# Mutating an antibody Fv against a bacterial HTH cro/C1-type protein

The surface this antibody Fv covers is mostly a charge-rich helix on a bacterial HTH cro/C1-type domain-containing protein, together with a nearby loop that offers proline and leucine for packing. All structures and outcomes here are computed predictions of the interface and its quality, with no experiment behind them.

Target sequence: MKLNEAVSKRLSELLDERNMTQYQLYMKSGVPKSTIGNIINCSYDSVKLRIIHEMCQGLGIGIDTFFASPLFKEDNLEP

Starting Fv: VH: QVQLVQSGAEVKKPGSSVKVSCKASGGIFSDYAIHWVRQAPGQGLEWIGRILLVYGATNYNQKFKGRATITADKSTSTAYMELSSLRSEDTAVYYCARPSEPYRTAMWYWGQGTLVTVSS VL: QIQLTQSPSSLSASVGDRVTITCSASSSVIMLYWYQQKPGKAPKAWIYYASILVSGVPSRFSGSGSGTDYTLTISSLQPEDFATYYCQQESNGLYTFGGGTKVEIK

The two are predicted to dock like this:
Amino acid sequence: MKLNEAVSKRLSELLDERNMTQYQLYMKSGVPKSTIGNIINCSYDSVKLRIIHEMCQGLGIGIDTFFASPLFKEDNLEP
Amino acid sequence: QVQLVQSGAEVKKPGSSVKVSCKASGGIFSDYAIHWVRQAPGQGLEWIGRILLVYGATNYNQKFKGRATITADKSTSTAYMELSSLRSEDTAVYYCARPSEPYRTAMWYWGQGTLVTVSS
Amino acid sequence: QIQLTQSPSSLSASVGDRVTITCSASSSVIMLYWYQQKPGKAPKAWIYYASILVSGVPSRFSGSGSGTDYTLTISSLQPEDFATYYCQQESNGLYTFGGGTKVEIK
């Protein structure tokens, strides 16, 4: 899968685990709702690392925890 | 090793309630969701709900909201699903399920199932 | 509220055939999984995240798709692949199974 798709799935997974909506993530992270929605829906091919870090702050996790998933294993990612 | 062991089969009359238990061993009980899924004879899988043990938060399939109650007891590593106002169409095998560590939203570990028969 | 429609509901195929099962969602989904279930057994996780095979699943299985349309493919059907296959989605903490596809070996 593409890297942006892996980010989308990981974000969706972390929201479910925390019983958190995209709106609540906006409120907790300061990342605009439209940006969160675009990440979830894979509207662009890339996601800024700074945005991922800000979302992690809203989720209450480290950025290392965000990437601690099989979704980011090299064998599962496309060039 | 993670194991989910469910309580035994039950026969119930219409209008009564049933409470199925699911005891987890292996791993950290409080870190995972516990899901409940049922399957009527010859039918497909139907999600009932899940509990997030860290937060005690529950979500239910709307079909079962008001009849299903999912709880947990962390001291015994046991989750429960109670279904009230039973009808004959509630006859099914009831499964509990838990994600694997790397795949935290998938249903990886499954209990053996508990047959609940609702008949007069 | 997202509904998953699987097609076909059942099929019969010969050993060696290529089999394709579809799962269509009523609206776009992000998290899509596949499960295998044999008669009298609990389901087994089979494919994660639409396309990632569970460890130990034979490489003749593959998954693909995004948005509303997903497929599970068996490139060369084997006798041990006789089972019912379910898709399952998660959205906003709510989970839905498809109706299942029963695969029978001729």

Numbering runs sequentially along each chain, not by an antibody scheme. Binder residues are always marked heavy or light; all others belong to the target. Each variant is made from, and compared with, the baseline, meaning the best design so far.

## Heavy R104G

Heavy R104, in CDR-H3, starts out packed against target E17 and salt-bridged to it. Replacing it with glycine is predicted to be highly advantageous, and this variant becomes the baseline. The glycine only grazes R10, E13 and E17, while heavy E101 now rests on A68 and P70. Removing the long side chain may let the loop settle differently, outweighing the polar contacts lost at D16.

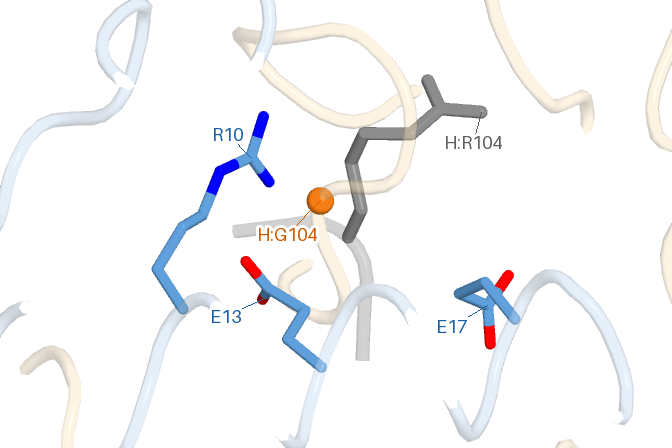
Heavy R104G, with the old side chain in gray, the new residue in orange and target R10, E13 and E17 in blue. The close-ups each come from a single predicted structure, whose polar contacts are dashed; the text goes by what most predictions agree on, which may be fewer bonds.

## Light M31L

In CDR-L1, light M31 lies across target K9, S12 and E13. The predicted effect of leucine is positive, so it is carried forward. It keeps K9 and E13, and elsewhere heavy N59 gains a hydrogen bond to N19. A less flexible hydrophobic side chain may seat the helix better.

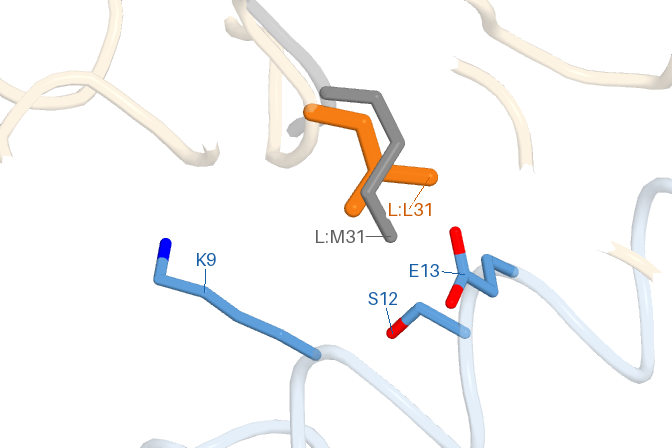
Light M31L beside target K9, S12 and E13.

## Heavy G104S

Serine replaces heavy G104, which only skims R10, E13 and E17. This is predicted to be severely damaging, and glycine stays. Serine makes little contact itself, and heavy E101 comes off P70. It plausibly restricts the loop without offering a useful interaction in return.

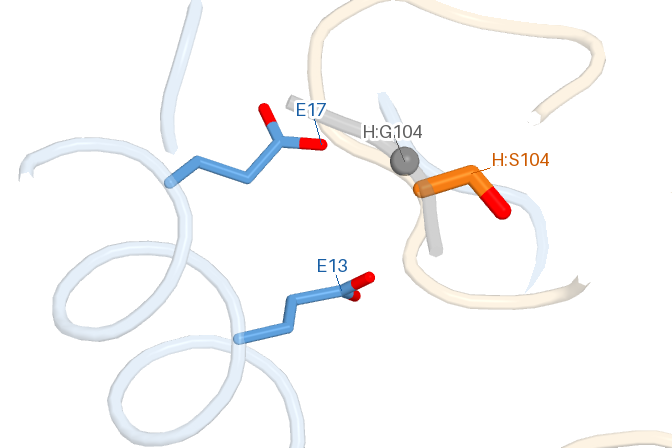
Heavy G104S near target E13 and E17.

## Heavy Y103H

Heavy Y103 in CDR-H3 nestles among target L14, E17, R18, I61 and T65. With histidine there, the predicted effect is strongly negative, leaving the baseline unchanged. Histidine touches L14 and hydrogen-bonds to E17 but gives up R18, I61 and T65. In this background, the smaller ring seems to fill the site less well.

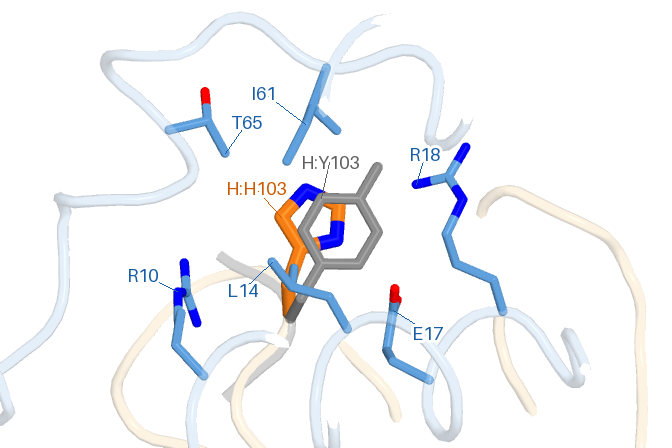
Heavy Y103H among target R10, L14, E17, R18, I61 and T65.

## Light S91D/Y95K

Both mutations fall in CDR-L3, where light S91 brushes D16 and light Y95 hydrogen-bonds to E17. The pair is predicted to be damaging and is dropped. The aspartate hardly engages D16, the lysine finds no lasting partner, and heavy R50 loses its salt bridge to E17. Either the lost E17 contacts or the extra acid near D16 could be responsible.

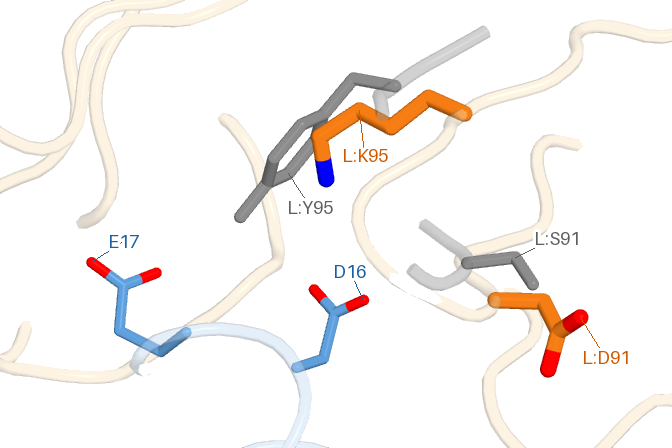
Light S91D/Y95K with target D16 and E17.

## Light L31F

Light L31, resting on K9 and E13, becomes phenylalanine. The predicted effect is sharply negative, so leucine remains. The ring contacts S12 and E13 but not K9, and the heavy chain loses contacts with N19, I61 and P70. The added bulk may lever the Fv out of position.

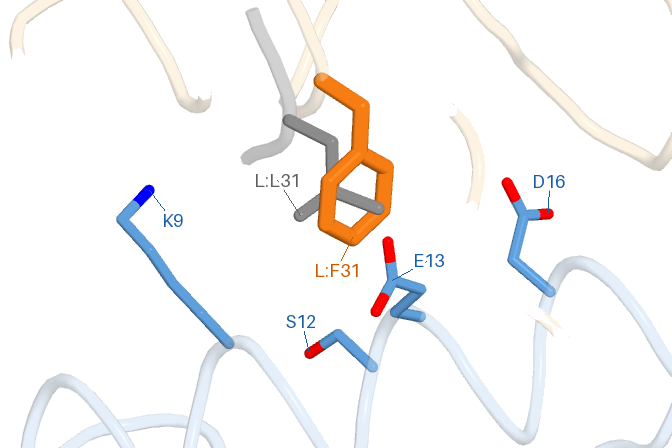
Light L31F against target K9, S12, E13 and D16.

## Heavy G104R

This mutation restores arginine at heavy G104, which makes only glancing contact with R10, E13 and E17. It is predicted to be advantageous and enters the baseline. Arginine now forms a salt bridge with E13, instead of its original partner E17, and packs against P70. Heavy Y103 also gains a backbone hydrogen bond to R10.

The design now differs from the start only by light M31L, which suggests that the value of this arginine depends on how the rest of the Fv sits.

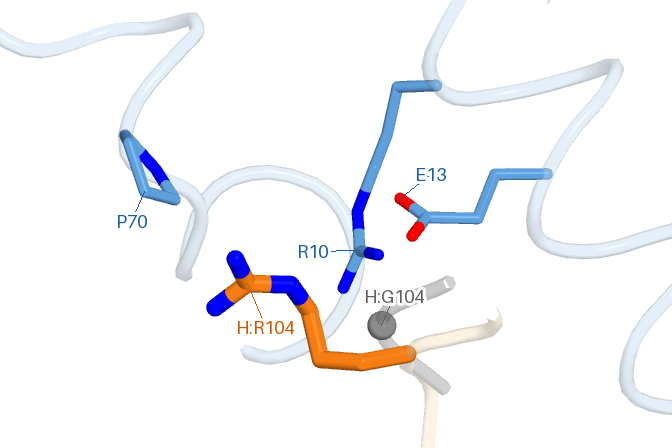
Heavy G104R with target R10, E13 and P70.

## Heavy Y103D

Heavy Y103 now packs against L14, I61 and T65, with backbone hydrogen bonds to R10 and E17. Aspartate is predicted to be very damaging and is not kept. It gains a salt bridge to R18 but leaves I61 and T65, while neighbouring CDR-H3 residues lose bonds to E13. A charge pair apparently cannot replace the packing of a ring here.

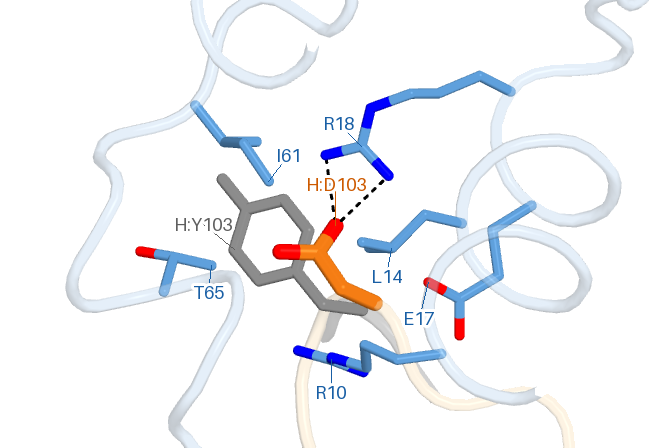
Heavy Y103D among target R10, L14, E17, R18, I61 and T65.

## Light L31H/E90H

Histidine replaces both light L31, which covers K9, S12 and E13, and light E90 in CDR-L3, which sits near the like-charged D16. The predicted effect is strongly negative, and neither is retained.

Locally things look attractive: light H31 hydrogen-bonds to K9, S12 and E13, and light H90 packs against D16. However, the heavy chain loses bonds to E13, E17 and N19. Those losses may outweigh the gains, though the blame cannot be assigned to either mutation alone.

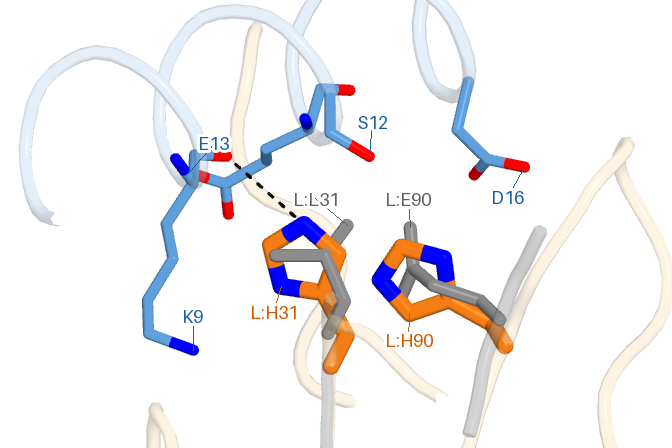
Light L31H/E90H beside target K9, S12, E13 and D16.

## Heavy T105W

Heavy T105 in CDR-H3 holds E13 through backbone and side-chain hydrogen bonds and also touches D16 and E17. Tryptophan is predicted to be severely damaging, so threonine stays. The new residue has no stable target contact, and heavy R104 loses its salt bridge. The indole is probably too large for a spot that suits a small hydroxyl-bearing side chain.

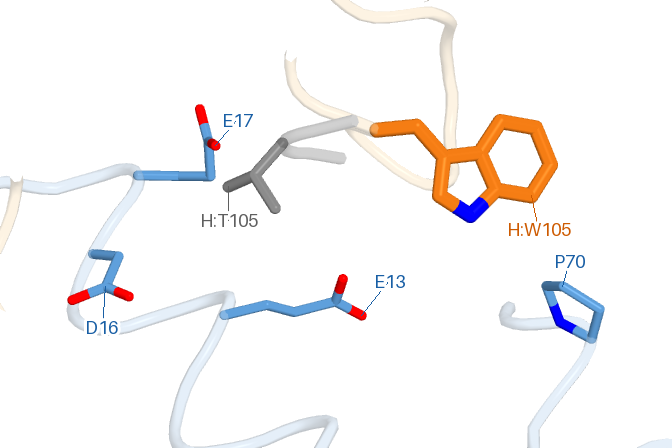
Heavy T105W with target E13, D16, E17 and P70.

## Light I52R

Light I52 in CDR-L2 lies against P70, L71 and N76. Changing it to arginine has a strongly negative predicted effect, and the baseline stands. The variant cannot be placed reliably on the target, so there are no new contacts to interpret. A long, charged side chain may simply be a poor match for this largely nonpolar patch.

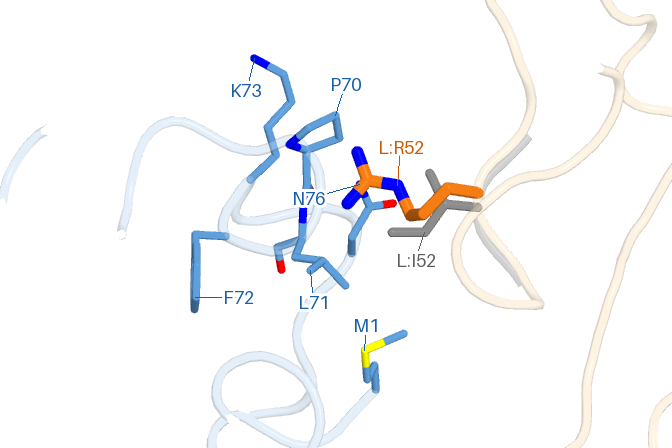
Light I52R laid onto the earlier design's pose, with target M1, P70, L71, F72, K73 and N76.

## Light I30L

In CDR-L1, light I30 touches K9, S12 and I40 and makes a backbone hydrogen bond to K9. Its isomer leucine is predicted to be damaging and is set aside. The backbone bond survives, but packing moves from I40 to S8, and light Y49 loses K9. The branching of isoleucine seems to fit better.

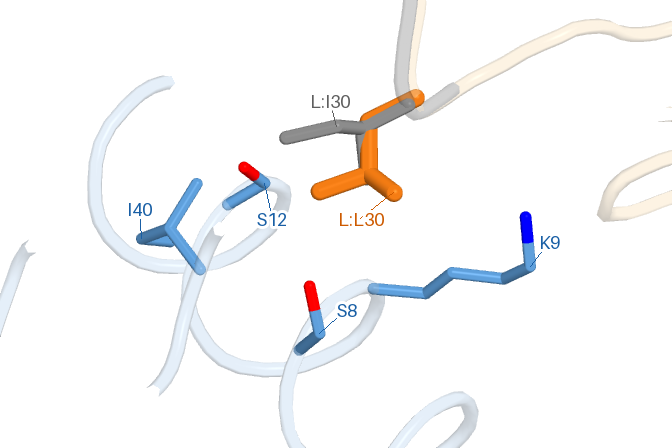
Light I30L against target S8, K9, S12 and I40.

## Heavy R50N

Heavy R50 in CDR-H2 hydrogen-bonds to the backbone of D16. For asparagine, the predicted effect is heavily negative, so arginine is retained. Asparagine makes no consistent contact, the Fv shifts, and heavy-chain bonds to E13, E17 and N19 disappear. The reach of arginine probably helps anchor the orientation.

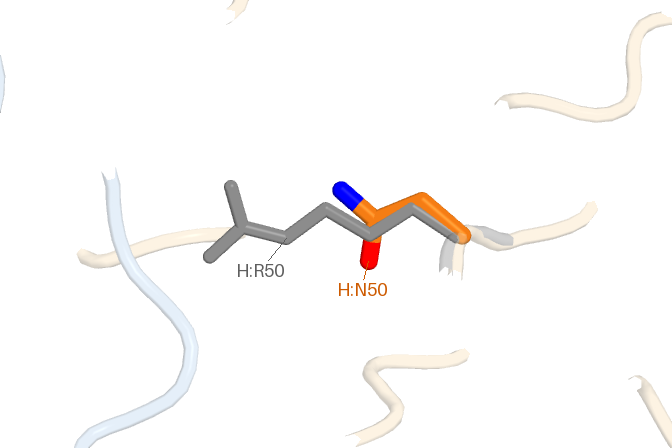
Heavy R50N, with the old binder laid onto the new pose and no target residue near enough to draw.

## Heavy Y103H/light E90V

Histidine again replaces heavy Y103, which packs against L14, I61 and T65, while valine replaces light E90 next to D16. Together they are predicted to be advantageous, and both join the baseline. Heavy H103 contacts L14, E17 and T65, hydrogen-bonds to E17 and keeps the backbone bond to R10. Light V90 rests on D16.

Relief of the repulsion between acids is a plausible contributor. Still, light E90V is never tested alone, and the earlier heavy Y103H variant has glycine at heavy 104, so the credit belongs to the pair.

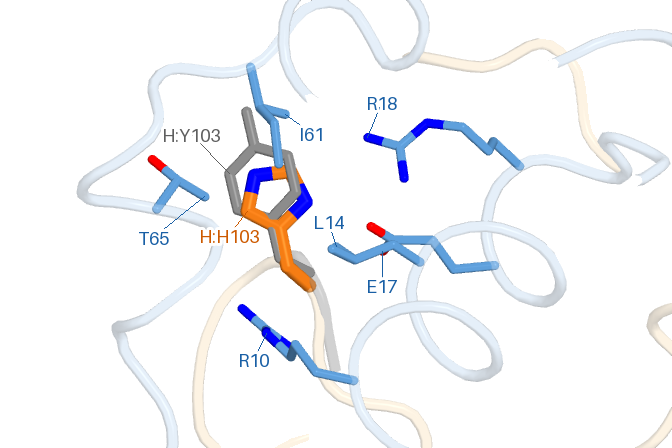
Heavy Y103H with target R10, L14, E17, R18, I61 and T65.

## Light G93E

Light G93 in CDR-L3 makes a backbone hydrogen bond to D16. Glutamate here is predicted to be highly damaging and is discarded. It touches N19, but the bond to D16 is gone. The loop may need the backbone freedom of glycine, or the new acid may be repelled by D16.

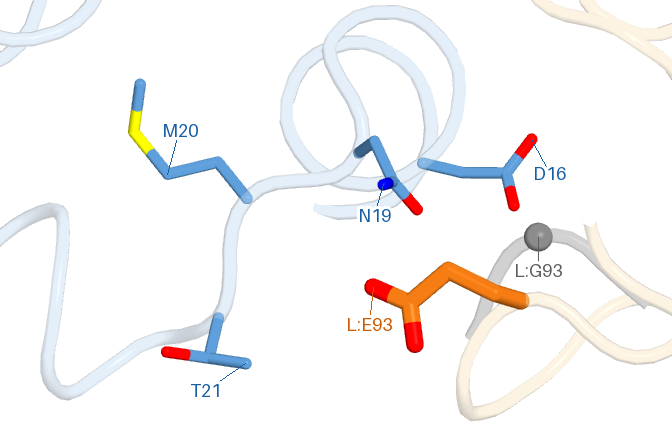
Light G93E near target D16, N19, M20 and T21.

## Heavy T58K

Heavy T58 in CDR-H2 only just reaches N19. Lysine is predicted to be tolerated, with no clear gain, so the baseline is unchanged. It makes equally little contact, as would be expected at the rim of the interface.

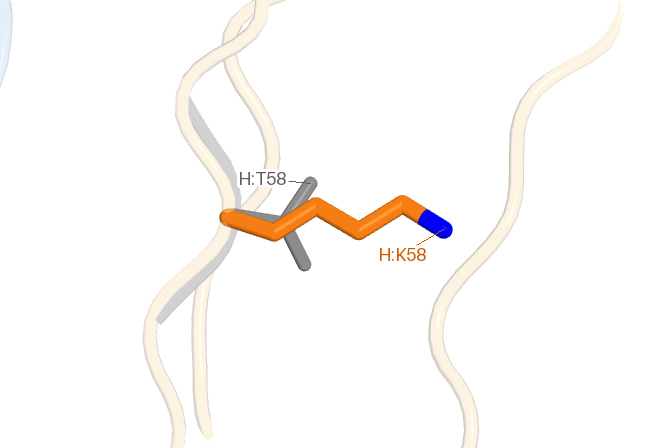
Heavy T58K, with no target residue close enough to be shown.

## Heavy N59L

Next along CDR-H2, heavy N59 hydrogen-bonds to N19. The predicted effect of leucine is about neutral, and asparagine stays. Leucine packs against N19 instead, while heavy H103 gains a hydrogen bond to R18 and heavy R50 loses those to D16 and N19. The gains and losses appear to cancel.

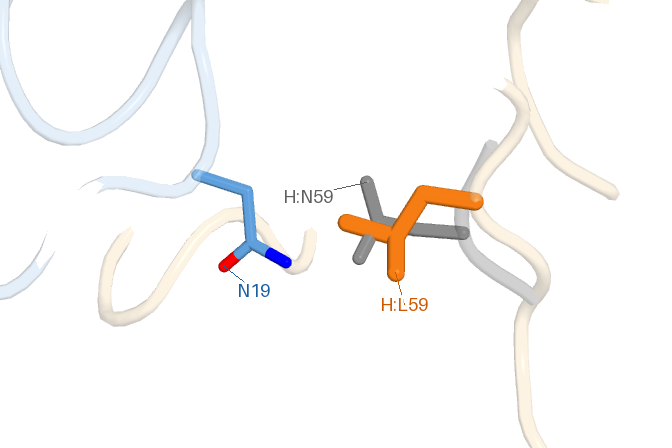
Heavy N59L beside target N19.

## Light Y49F

Light Y49 in CDR-L2 lies on E13 and L71 and hydrogen-bonds to E13. Phenylalanine is predicted to be tolerated but no better, so it is not adopted. The ring keeps its packing and adds K9, suggesting that the hydroxyl is dispensable or that the extra contact makes up for it.

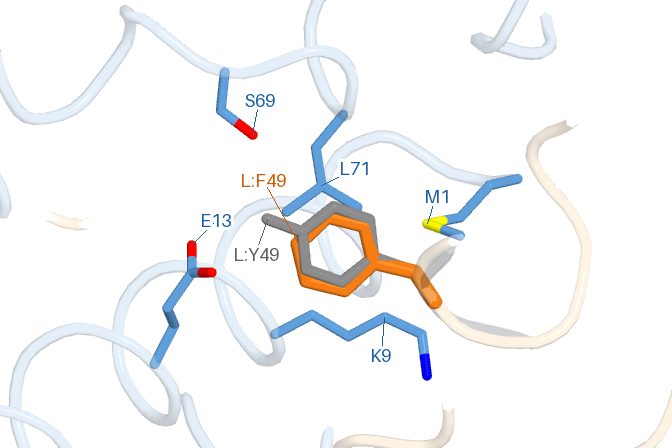
Light Y49F with target M1, K9, E13, S69 and L71.

## Heavy Y103H with light M31L/E90V

The best design overall carries heavy Y103H and light M31L/E90V, with heavy 104 back at its starting arginine. Relative to the start, the predicted effect is strongly positive, and the interface is modelled with confidence.

Final Fv: VH: QVQLVQSGAEVKKPGSSVKVSCKASGGIFSDYAIHWVRQAPGQGLEWIGRILLVYGATNYNQKFKGRATITADKSTSTAYMELSSLRSEDTAVYYCARPSEPHRTAMWYWGQGTLVTVSS VL: QIQLTQSPSSLSASVGDRVTITCSASSSVILLYWYQQKPGKAPKAWIYYASILVSGVPSRFSGSGSGTDYTLTISSLQPEDFATYYCQQVSNGLYTFGGGTKVEIK

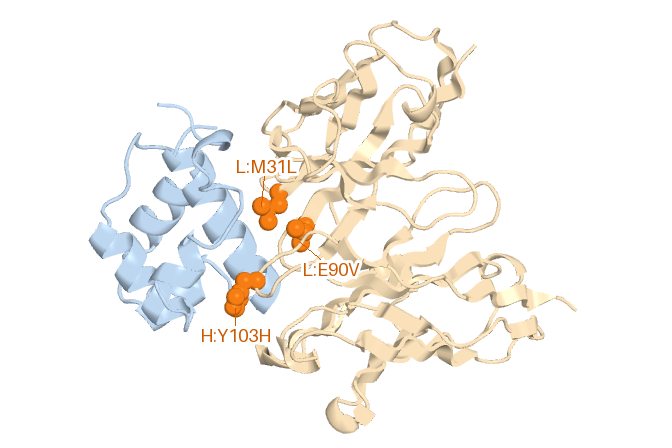
The whole final complex, with the target in pale blue, the binder in pale orange and side chains that differ from the start as orange spheres.

## What this target wants from a binder

The predictions favor a binder that follows the target from K9 to N19 with well-placed hydrogen bonds and closely fitted packing. On the heavy chain, that means the long heavy R50 reaching the backbone of D16 and E17, the small heavy T105 bonding to E13, and a ring at heavy 103 over L14 and T65. Tyrosine serves there, while histidine is favored only in the design that also has light V90 and heavy R104. Heavy 104 likewise depends on context: glycine leads alongside light M31, arginine leads alongside light L31, and serine fares poorly.

On the light chain, the predictions favor aliphatic side chains: light I30 and light L31 against K9 and S12, light I52 on P70 and L71, and light V90, as part of its pair, against D16. Light G93 is best left as glycine. Heavy 58, heavy 59 and the hydroxyl of light Y49 offer some latitude.

The changes to avoid, by these predictions, are bulky rings at light 31 or heavy 105, a short side chain at heavy 50, aspartate at heavy 103, arginine at light 52, and probably added acids near D16. A new hydrogen bond or salt bridge is not enough to improve predicted binding if the surrounding contacts suffer for it.